Designing a nanobody against ArsD

How can a binder grip a surface where greasy side chains sit beside charged ones? This site on ArsD, the arsenite efflux transporter metallochaperone from Jeotgalibacillus, spread leucines, prolines, a valine and a phenylalanine across helices and loops, among glutamates and backbone groups that need polar partners when water is displaced. The binder was a nanobody of 124 residues. Nothing was assayed: all structures and effects on binding were predicted by a model.

Target sequence: MKKIQIFDPAMCCSTGVCGTSFDPDLPRVASVVSFLKQKNYPIERFNLTSEPHRFVENKTVQEALAKNPEGLPFTLVEGVIVQEGTYLSNQAFSEVTGIAADQFPSAGDAPKQKIRLSIQ

Starting nanobody: QVQLVESGGGLVQAGDSLTLSCAASGRTSIILALGWFRQHPGKEREFVASIYAHADYPYYADSVKGRFTISRDDVKNMVYLQMNSLKPEDTAVYYCAASRGLLEIPTEEEVDYWGQGTQVTVSS

Folding the sequences together gives this model.
Amino acid sequence: MKKIQIFDPAMCCSTGVCGTSFDPDLPRVASVVSFLKQKNYPIERFNLTSEPHRFVENKTVQEALAKNPEGLPFTLVEGVIVQEGTYLSNQAFSEVTGIAADQFPSAGDAPKQKIRLSIQ
Amino acid sequence: QVQLVESGGGLVQAGDSLTLSCAASGRTSIILALGWFRQHPGKEREFVASIYAHADYPYYADSVKGRFTISRDDVKNMVYLQMNSLKPEDTAVYYCAASRGLLEIPTEEEVDYWGQGTQVTVSS
């Protein structure tokens, strides 16, 4: 299995607080990461505000940030950056993981429907 | 691209406190670390303190630990150096510094942007 690592930009991505420009796919990617972890797929996700040491200790990430400090998020597959500035699509996650694309949640798959348990 | 402007330097007595301020302007989104260096007469600039631009991880030179505190205000794009219990040995020109790298203790060569410097003089 190819290890996936996602390095998020500061604060606004992980907490939902908006103050910078973020990829509108945040709910989708959060759902994909949760799905892959449930299947015991090797995937990690780090946020710059809470876990800057993870960015510093990864030489690939550290060098990429030095070259482009605005380049986050980064997605690494087997230690190599495969995506900068945005997150992988569900198709790209399927290609990396070998898991069929239709198994992945999409933007809007999150349960938004109200639960109606009783009529009176 | 990024401009750094220091203020707050001056002449004080040993034991006094002083606060330096640094205003960052321009394309500050490329800055991942901010800090202070100082230069004693006839010597190279030396590291004083740093902080990540987006995380509260301050670092200090041993000579100032416990006396100096670095802080930041992200909304105002300000970084501060609170200097307490000042000694004559703290006399130097203090420079605001910024780096595009996510660095704990940057070397002088790893600093991408410098302020003009502000003189701090501590008399006995």

Residues were numbered sequentially along each chain, not by an antibody scheme. At the start, the binder's CDR1 met target L65, P69 and E70, CDR2 met target A10, L48, T49 and P52, and CDR3 reached target L48, F55, V56, K67 and P69. Each variant was made from, and compared with, the working design, meaning the best one so far.

Y52->I with A55->F, both in CDR2, probably left the binder holding the target far less tightly, by the model's account. Binder Y52 had rested on target P52, and binder A55 on target T49 and P52. The variant could not be placed reliably. A phenylalanine may have crowded the alanine's space, or the tyrosine ring may have been missed. The starting design stayed.

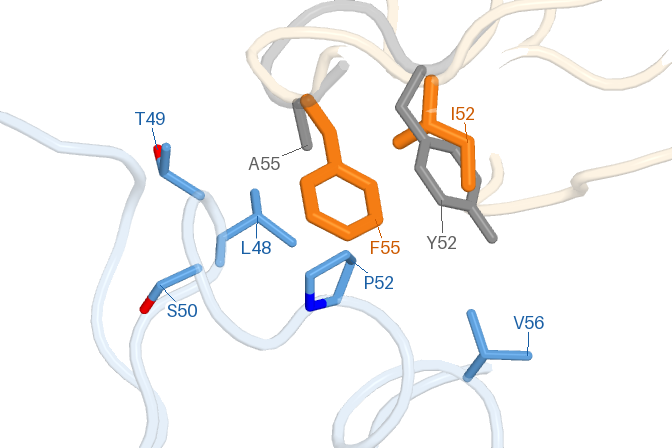
Y52->I and A55->F, overlaid on the earlier pose, with old side chains gray, new ones orange, and target L48, T49, S50, P52 and V56 blue. Here and below, any dashes link polar atoms that lie close in one sampled model; the discussion ignores those that don't recur across predictions.

When it came to G101->R with D112->N in CDR3, predicted binding got better. Binder G101 had made no lasting contact, whereas the arginine grazed target A66. Position 112 had no steady partner before or after. So light a touch hardly explained the gain, and neither mutation could be credited alone. Both entered the working design.

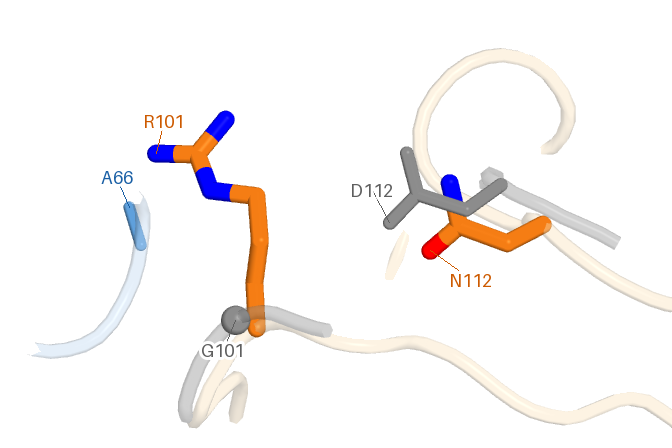
G101->R and D112->N, shown with target A66.

For modelled binding, I30->S in CDR1 with Y57->S in CDR2 was very harmful. Binder I30 had lain against target P69 and E70, while serine made only a backbone hydrogen bond to E70. Binder Y57 had covered target P52 and hydrogen-bonded to the backbone of target S50, while its replacement just brushed P52. Lost nonpolar contact at either position could have been responsible, and the variant was dropped.

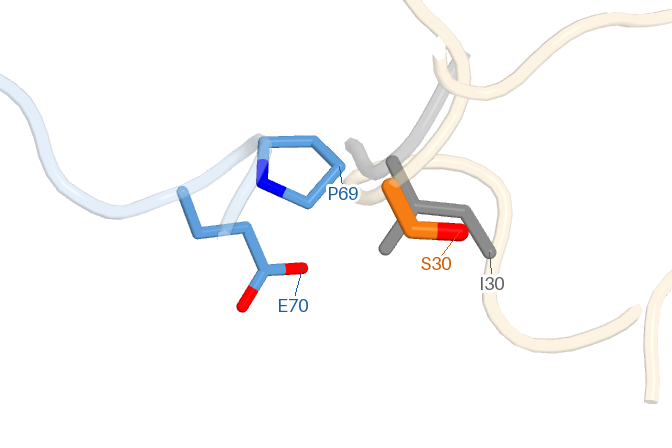
I30->S, shown with target P69 and E70.

S29->L with Y57->L was expected to leave the binder much more weakly bound. In CDR1, binder S29 had sat against target E70 and hydrogen-bonded to it. Leucine side chains could supply neither that bond nor the one from binder Y57 to target S50. This was only a possible cause, since no dependable complex emerged. Neither mutation was kept.

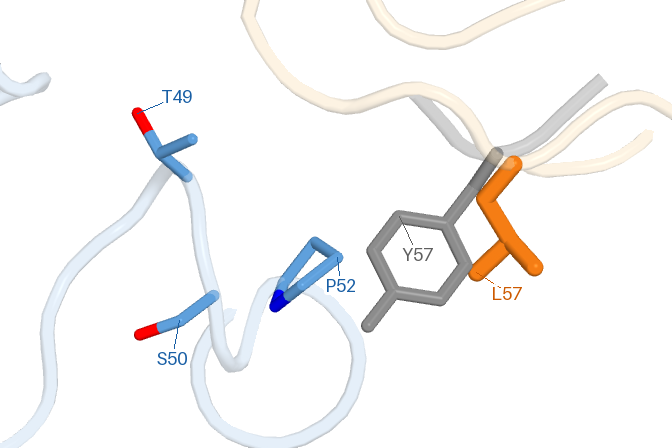
Y57->L, shown with target T49, S50 and P52.

As for A55->S with L102->W, computed binding got much worse. Binder L102, in CDR3, had nestled among target L48, F55 and V56, with a backbone hydrogen bond to target Q62. The new contacts were uncertain, but tryptophan may have been too large for that hydrophobic patch, or serine too polar beside target P52. The working design was unchanged.

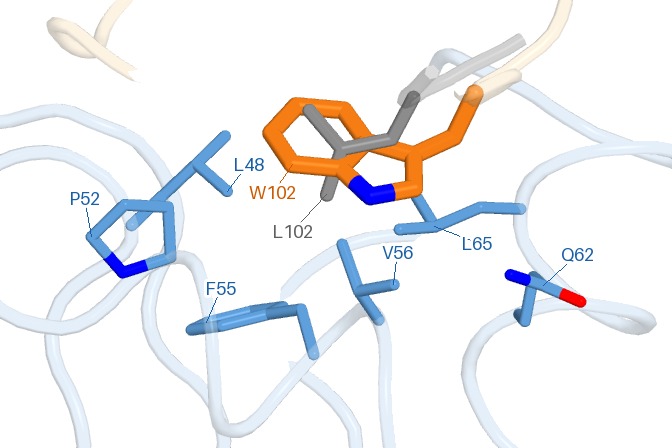
L102->W, shown with target L48, P52, F55, V56, Q62 and L65.

For predicted binding, R27->M with R100->Y was severely damaging. Binder R27, in CDR1, had formed a salt bridge with target E70, and binder R100, in CDR3, had leaned on target P69. The model could not settle how the variant sat. Removing two positive charges near a glutamate was a plausible cause, though their shares could not be separated. Both arginines stayed.

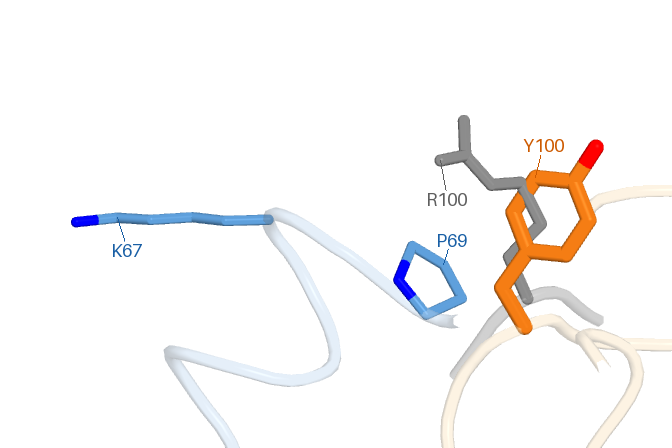
R100->Y, shown with target K67 and P69.

A33->V in CDR1 with L103->G in CDR3 probably tightened binding, according to the model. Neither original residue had held a steady contact. The valine still had none, and the glycine only skimmed target V56 and Q62. Nearby, however, binder R100 gained a hydrogen bond to the backbone of target K67, and binder R101 a salt bridge with target E63. The pair may have let CDR3 settle more favorably, and both mutations were carried forward.

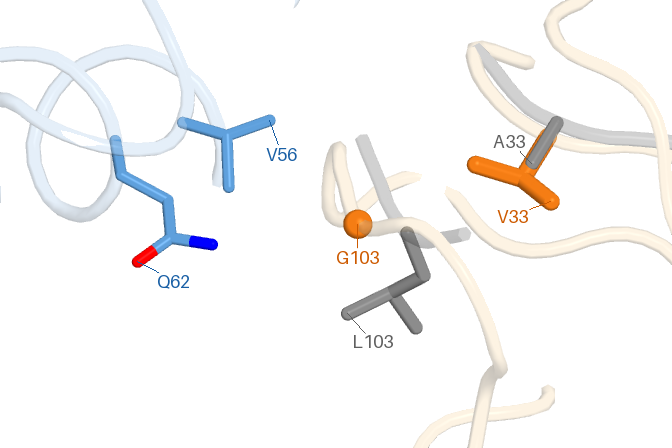
A33->V and L103->G, shown with target V56 and Q62.

When it came to Y57->S with E110->D, predicted binding improved. Binder position 57 gave up its hydrogen bond to target S50 and kept only a faint touch on target P52. Position 110, in CDR3, had no stable contact either way, so the contacts did not explain the gain. Both mutations joined the working design. Because Y57->S was tolerated here, I30->S became the likelier cause of the earlier loss, although the surrounding sequence had since changed.

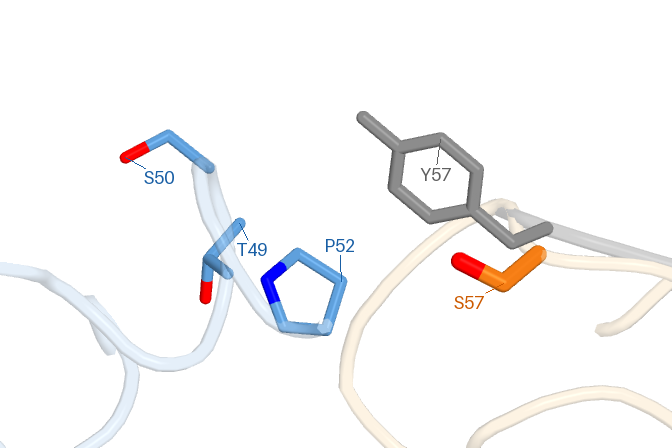
Y57->S, shown with target T49, S50 and P52.

For computed binding, L34->M with R101->Y was harmful. Binder position 34, in CDR1, made no regular contact in either form. Binder R101 had by now lain against target Q62 and A66, hydrogen-bonded to Q62 and paired with target E63. Tyrosine preserved all of this except the salt bridge, which suggested that the charge mattered, though an effect of the methionine could not be excluded. The variant was set aside.

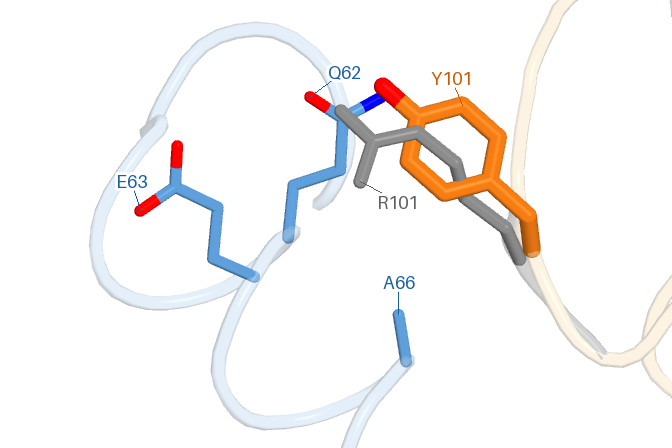
R101->Y, shown with target Q62, E63 and A66.

R101->S with L102->G was predicted to loosen the binder's hold greatly. These neighboring CDR3 mutations removed both the charge that had paired with target E63 and the side chain that had covered target L48, F55 and V56. No trustworthy arrangement was found, perhaps because too little remained to anchor the loop. Neither was adopted.

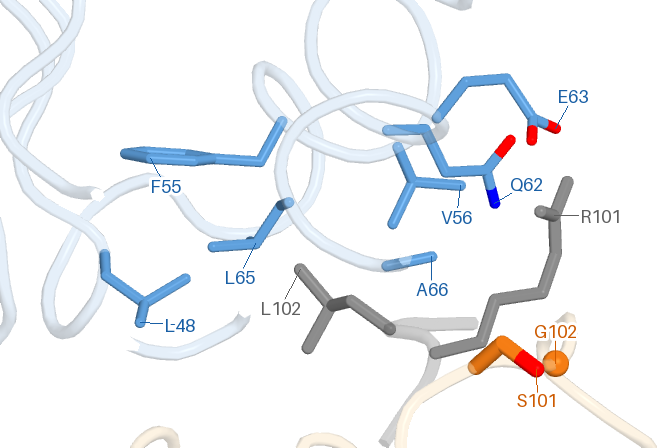
R101->S and L102->G, overlaid on the earlier pose, with target L48, F55, V56, Q62, E63, L65 and A66.

With R27->S and A55->G, modelled binding got far worse, and the binder's placement became uncertain. Serine could not reproduce the salt bridge from binder R27 to target E70. Glycine lacked the methyl group that had sat by target T49 and P52, and might also have made CDR2 floppier. Either loss could have mattered, and the working design stood.

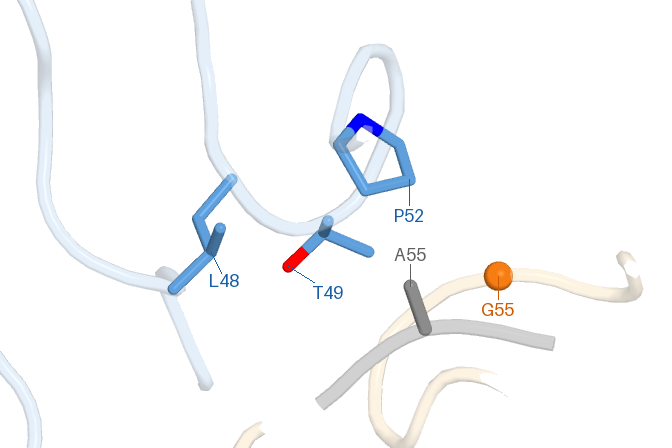
A55->G, shown with target L48, T49 and P52.

For expected binding, R100->Y with L102->M was highly detrimental. Binder R100 had been hydrogen-bonding to the backbone of target A66 and K67 while resting on target P69. Without a reliable structure, the cause was a matter of inference: tyrosine offers fewer hydrogen-bond donors than arginine, and flexible methionine may have fitted the hydrophobic patch less well than leucine. The pair was discarded.

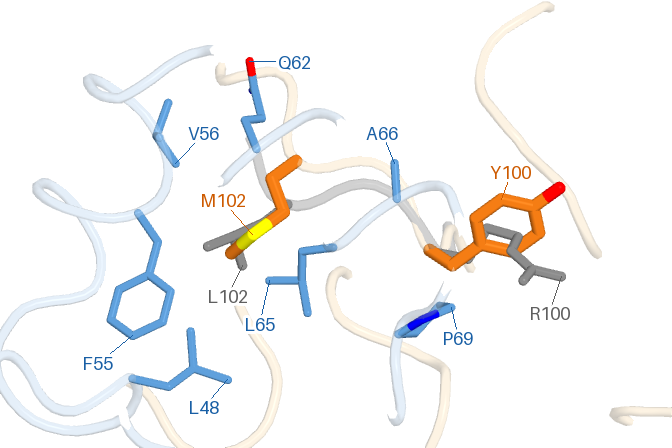
R100->Y and L102->M, overlaid on the earlier pose, with target L48, F55, V56, Q62, L65, A66 and P69.

S29->K with H54->L probably left the binder much less tightly attached, judging by the prediction. Binder H54, in CDR2, had touched target A10 and L48 and made a backbone hydrogen bond to target T49. Lysine might seem a natural partner for target E70, and leucine for those nonpolar residues, yet no convincing complex formed. The short reach of serine or the flat shape of histidine may have counted for more, and both were retained.

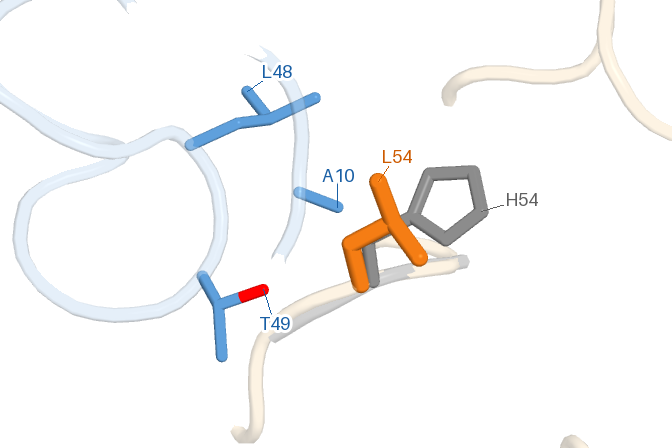
H54->L, overlaid on the earlier pose, with target A10, L48 and T49.

As for Y52->N with L102->V, predicted binding fell sharply. Asparagine removed the binder ring that had rested on target P52, and valine shortened the side chain reaching target L48, F55 and V56. Poorer nonpolar coverage was a reasonable guess, but the variant's position was too doubtful to confirm it. It was not carried forward.

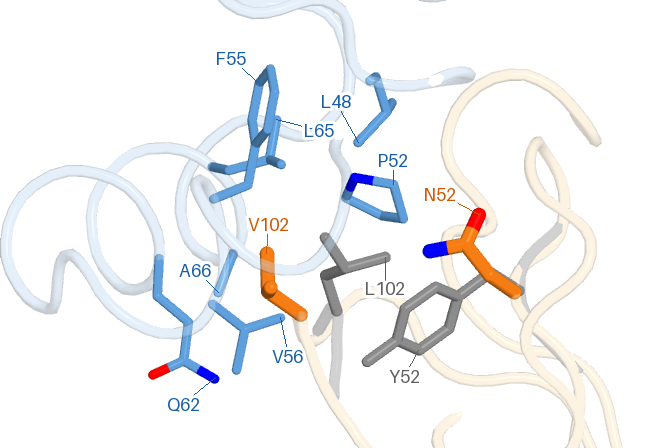
Y52->N and L102->V, overlaid on the earlier pose, with target L48, P52, F55, V56, Q62, L65 and A66.

For modelled binding, I30->V with Y52->W was very costly. Binder V30 still met target P69 and E70, and binder W52 kept target P52 while adding target H53 and V56. However, binder A55 lost its contact with target T49. The larger ring may have nudged CDR2 out of place, although the contacts accounted poorly for so large a drop. The working design was left as it was.

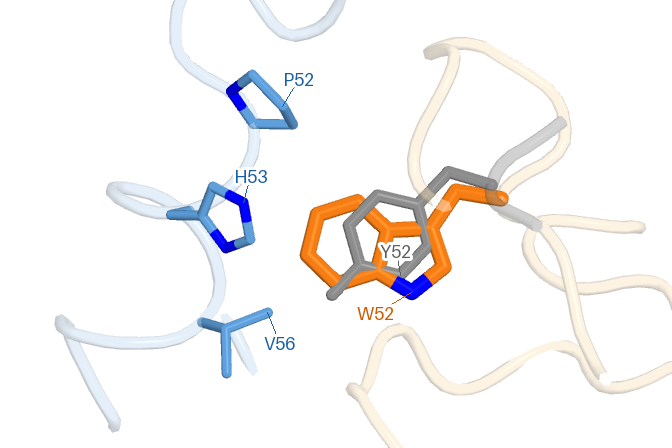
Y52->W, shown with target P52, H53 and V56.

Y52->N with R101->H was expected to leave the binder gripping far less tightly. The binder lost its aromatic partner for target P52, and histidine, shorter than arginine and mostly neutral, was unlikely to maintain the salt bridge with target E63. No clear binding geometry was available to distinguish these explanations, and neither mutation was kept.

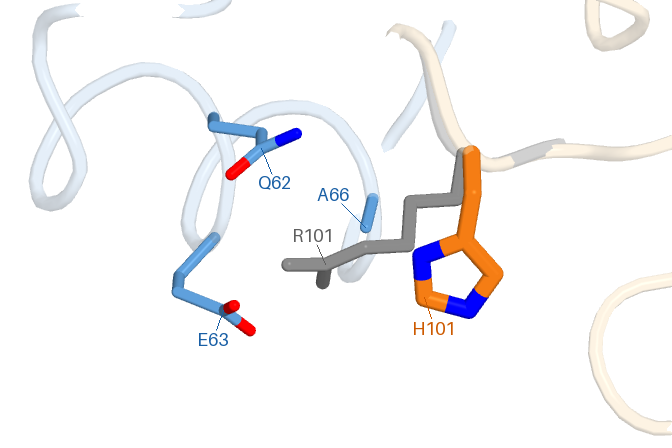
R101->H, overlaid on the earlier pose, with target Q62, E63 and A66.

The best design overall carried A33->V, Y57->S, G101->R, L103->G, E110->D and D112->N. It was predicted to bind far better than the start, with a confidently modelled interface.

Final nanobody: QVQLVESGGGLVQAGDSLTLSCAASGRTSIILVLGWFRQHPGKEREFVASIYAHADSPYYADSVKGRFTISRDDVKNMVYLQMNSLKPEDTAVYYCAASRRLGEIPTEEDVNYWGQGTQVTVSS

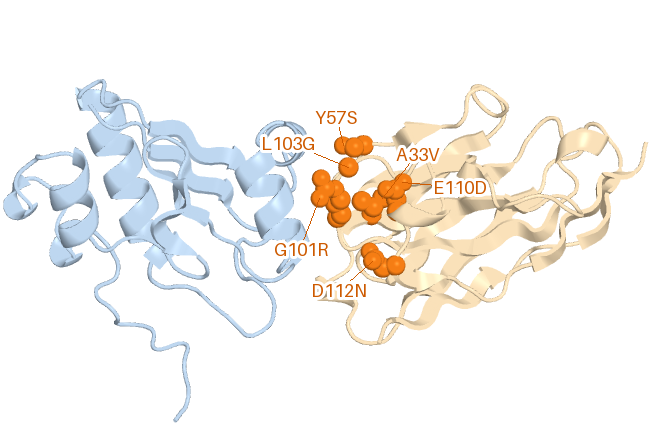
The whole final complex, with the target pale blue, the binder pale orange, and side chains that differ from the start as orange spheres.

The predictions favored a binder with a closely fitted nonpolar center and polar partners around it. At the center, binder L102 covered target L48, F55 and V56, while the ring of binder Y52 and the small A55 met target P52, and binder H54 lay against target A10 and L48. Aliphatic binder residues I30 and L32 covered target P69. Around these, the favored design offered target E70 a positive R27 and a small, hydrogen-bonding S29, offered target E63 a positive R101, and offered the backbone of target A66 and K67 the donors of R100.

The predictions disfavored variants that resized binder positions 30, 52, 55 or 102, replaced S29 or H54, or removed those arginines, even when a substitution looked conservative or added contacts. Gains came instead from binder positions that had lacked steady contacts, along with position 57, where a small serine was acceptable. Since every variant carried two mutations, these preferences were inferred from pairs and were not established for any single residue.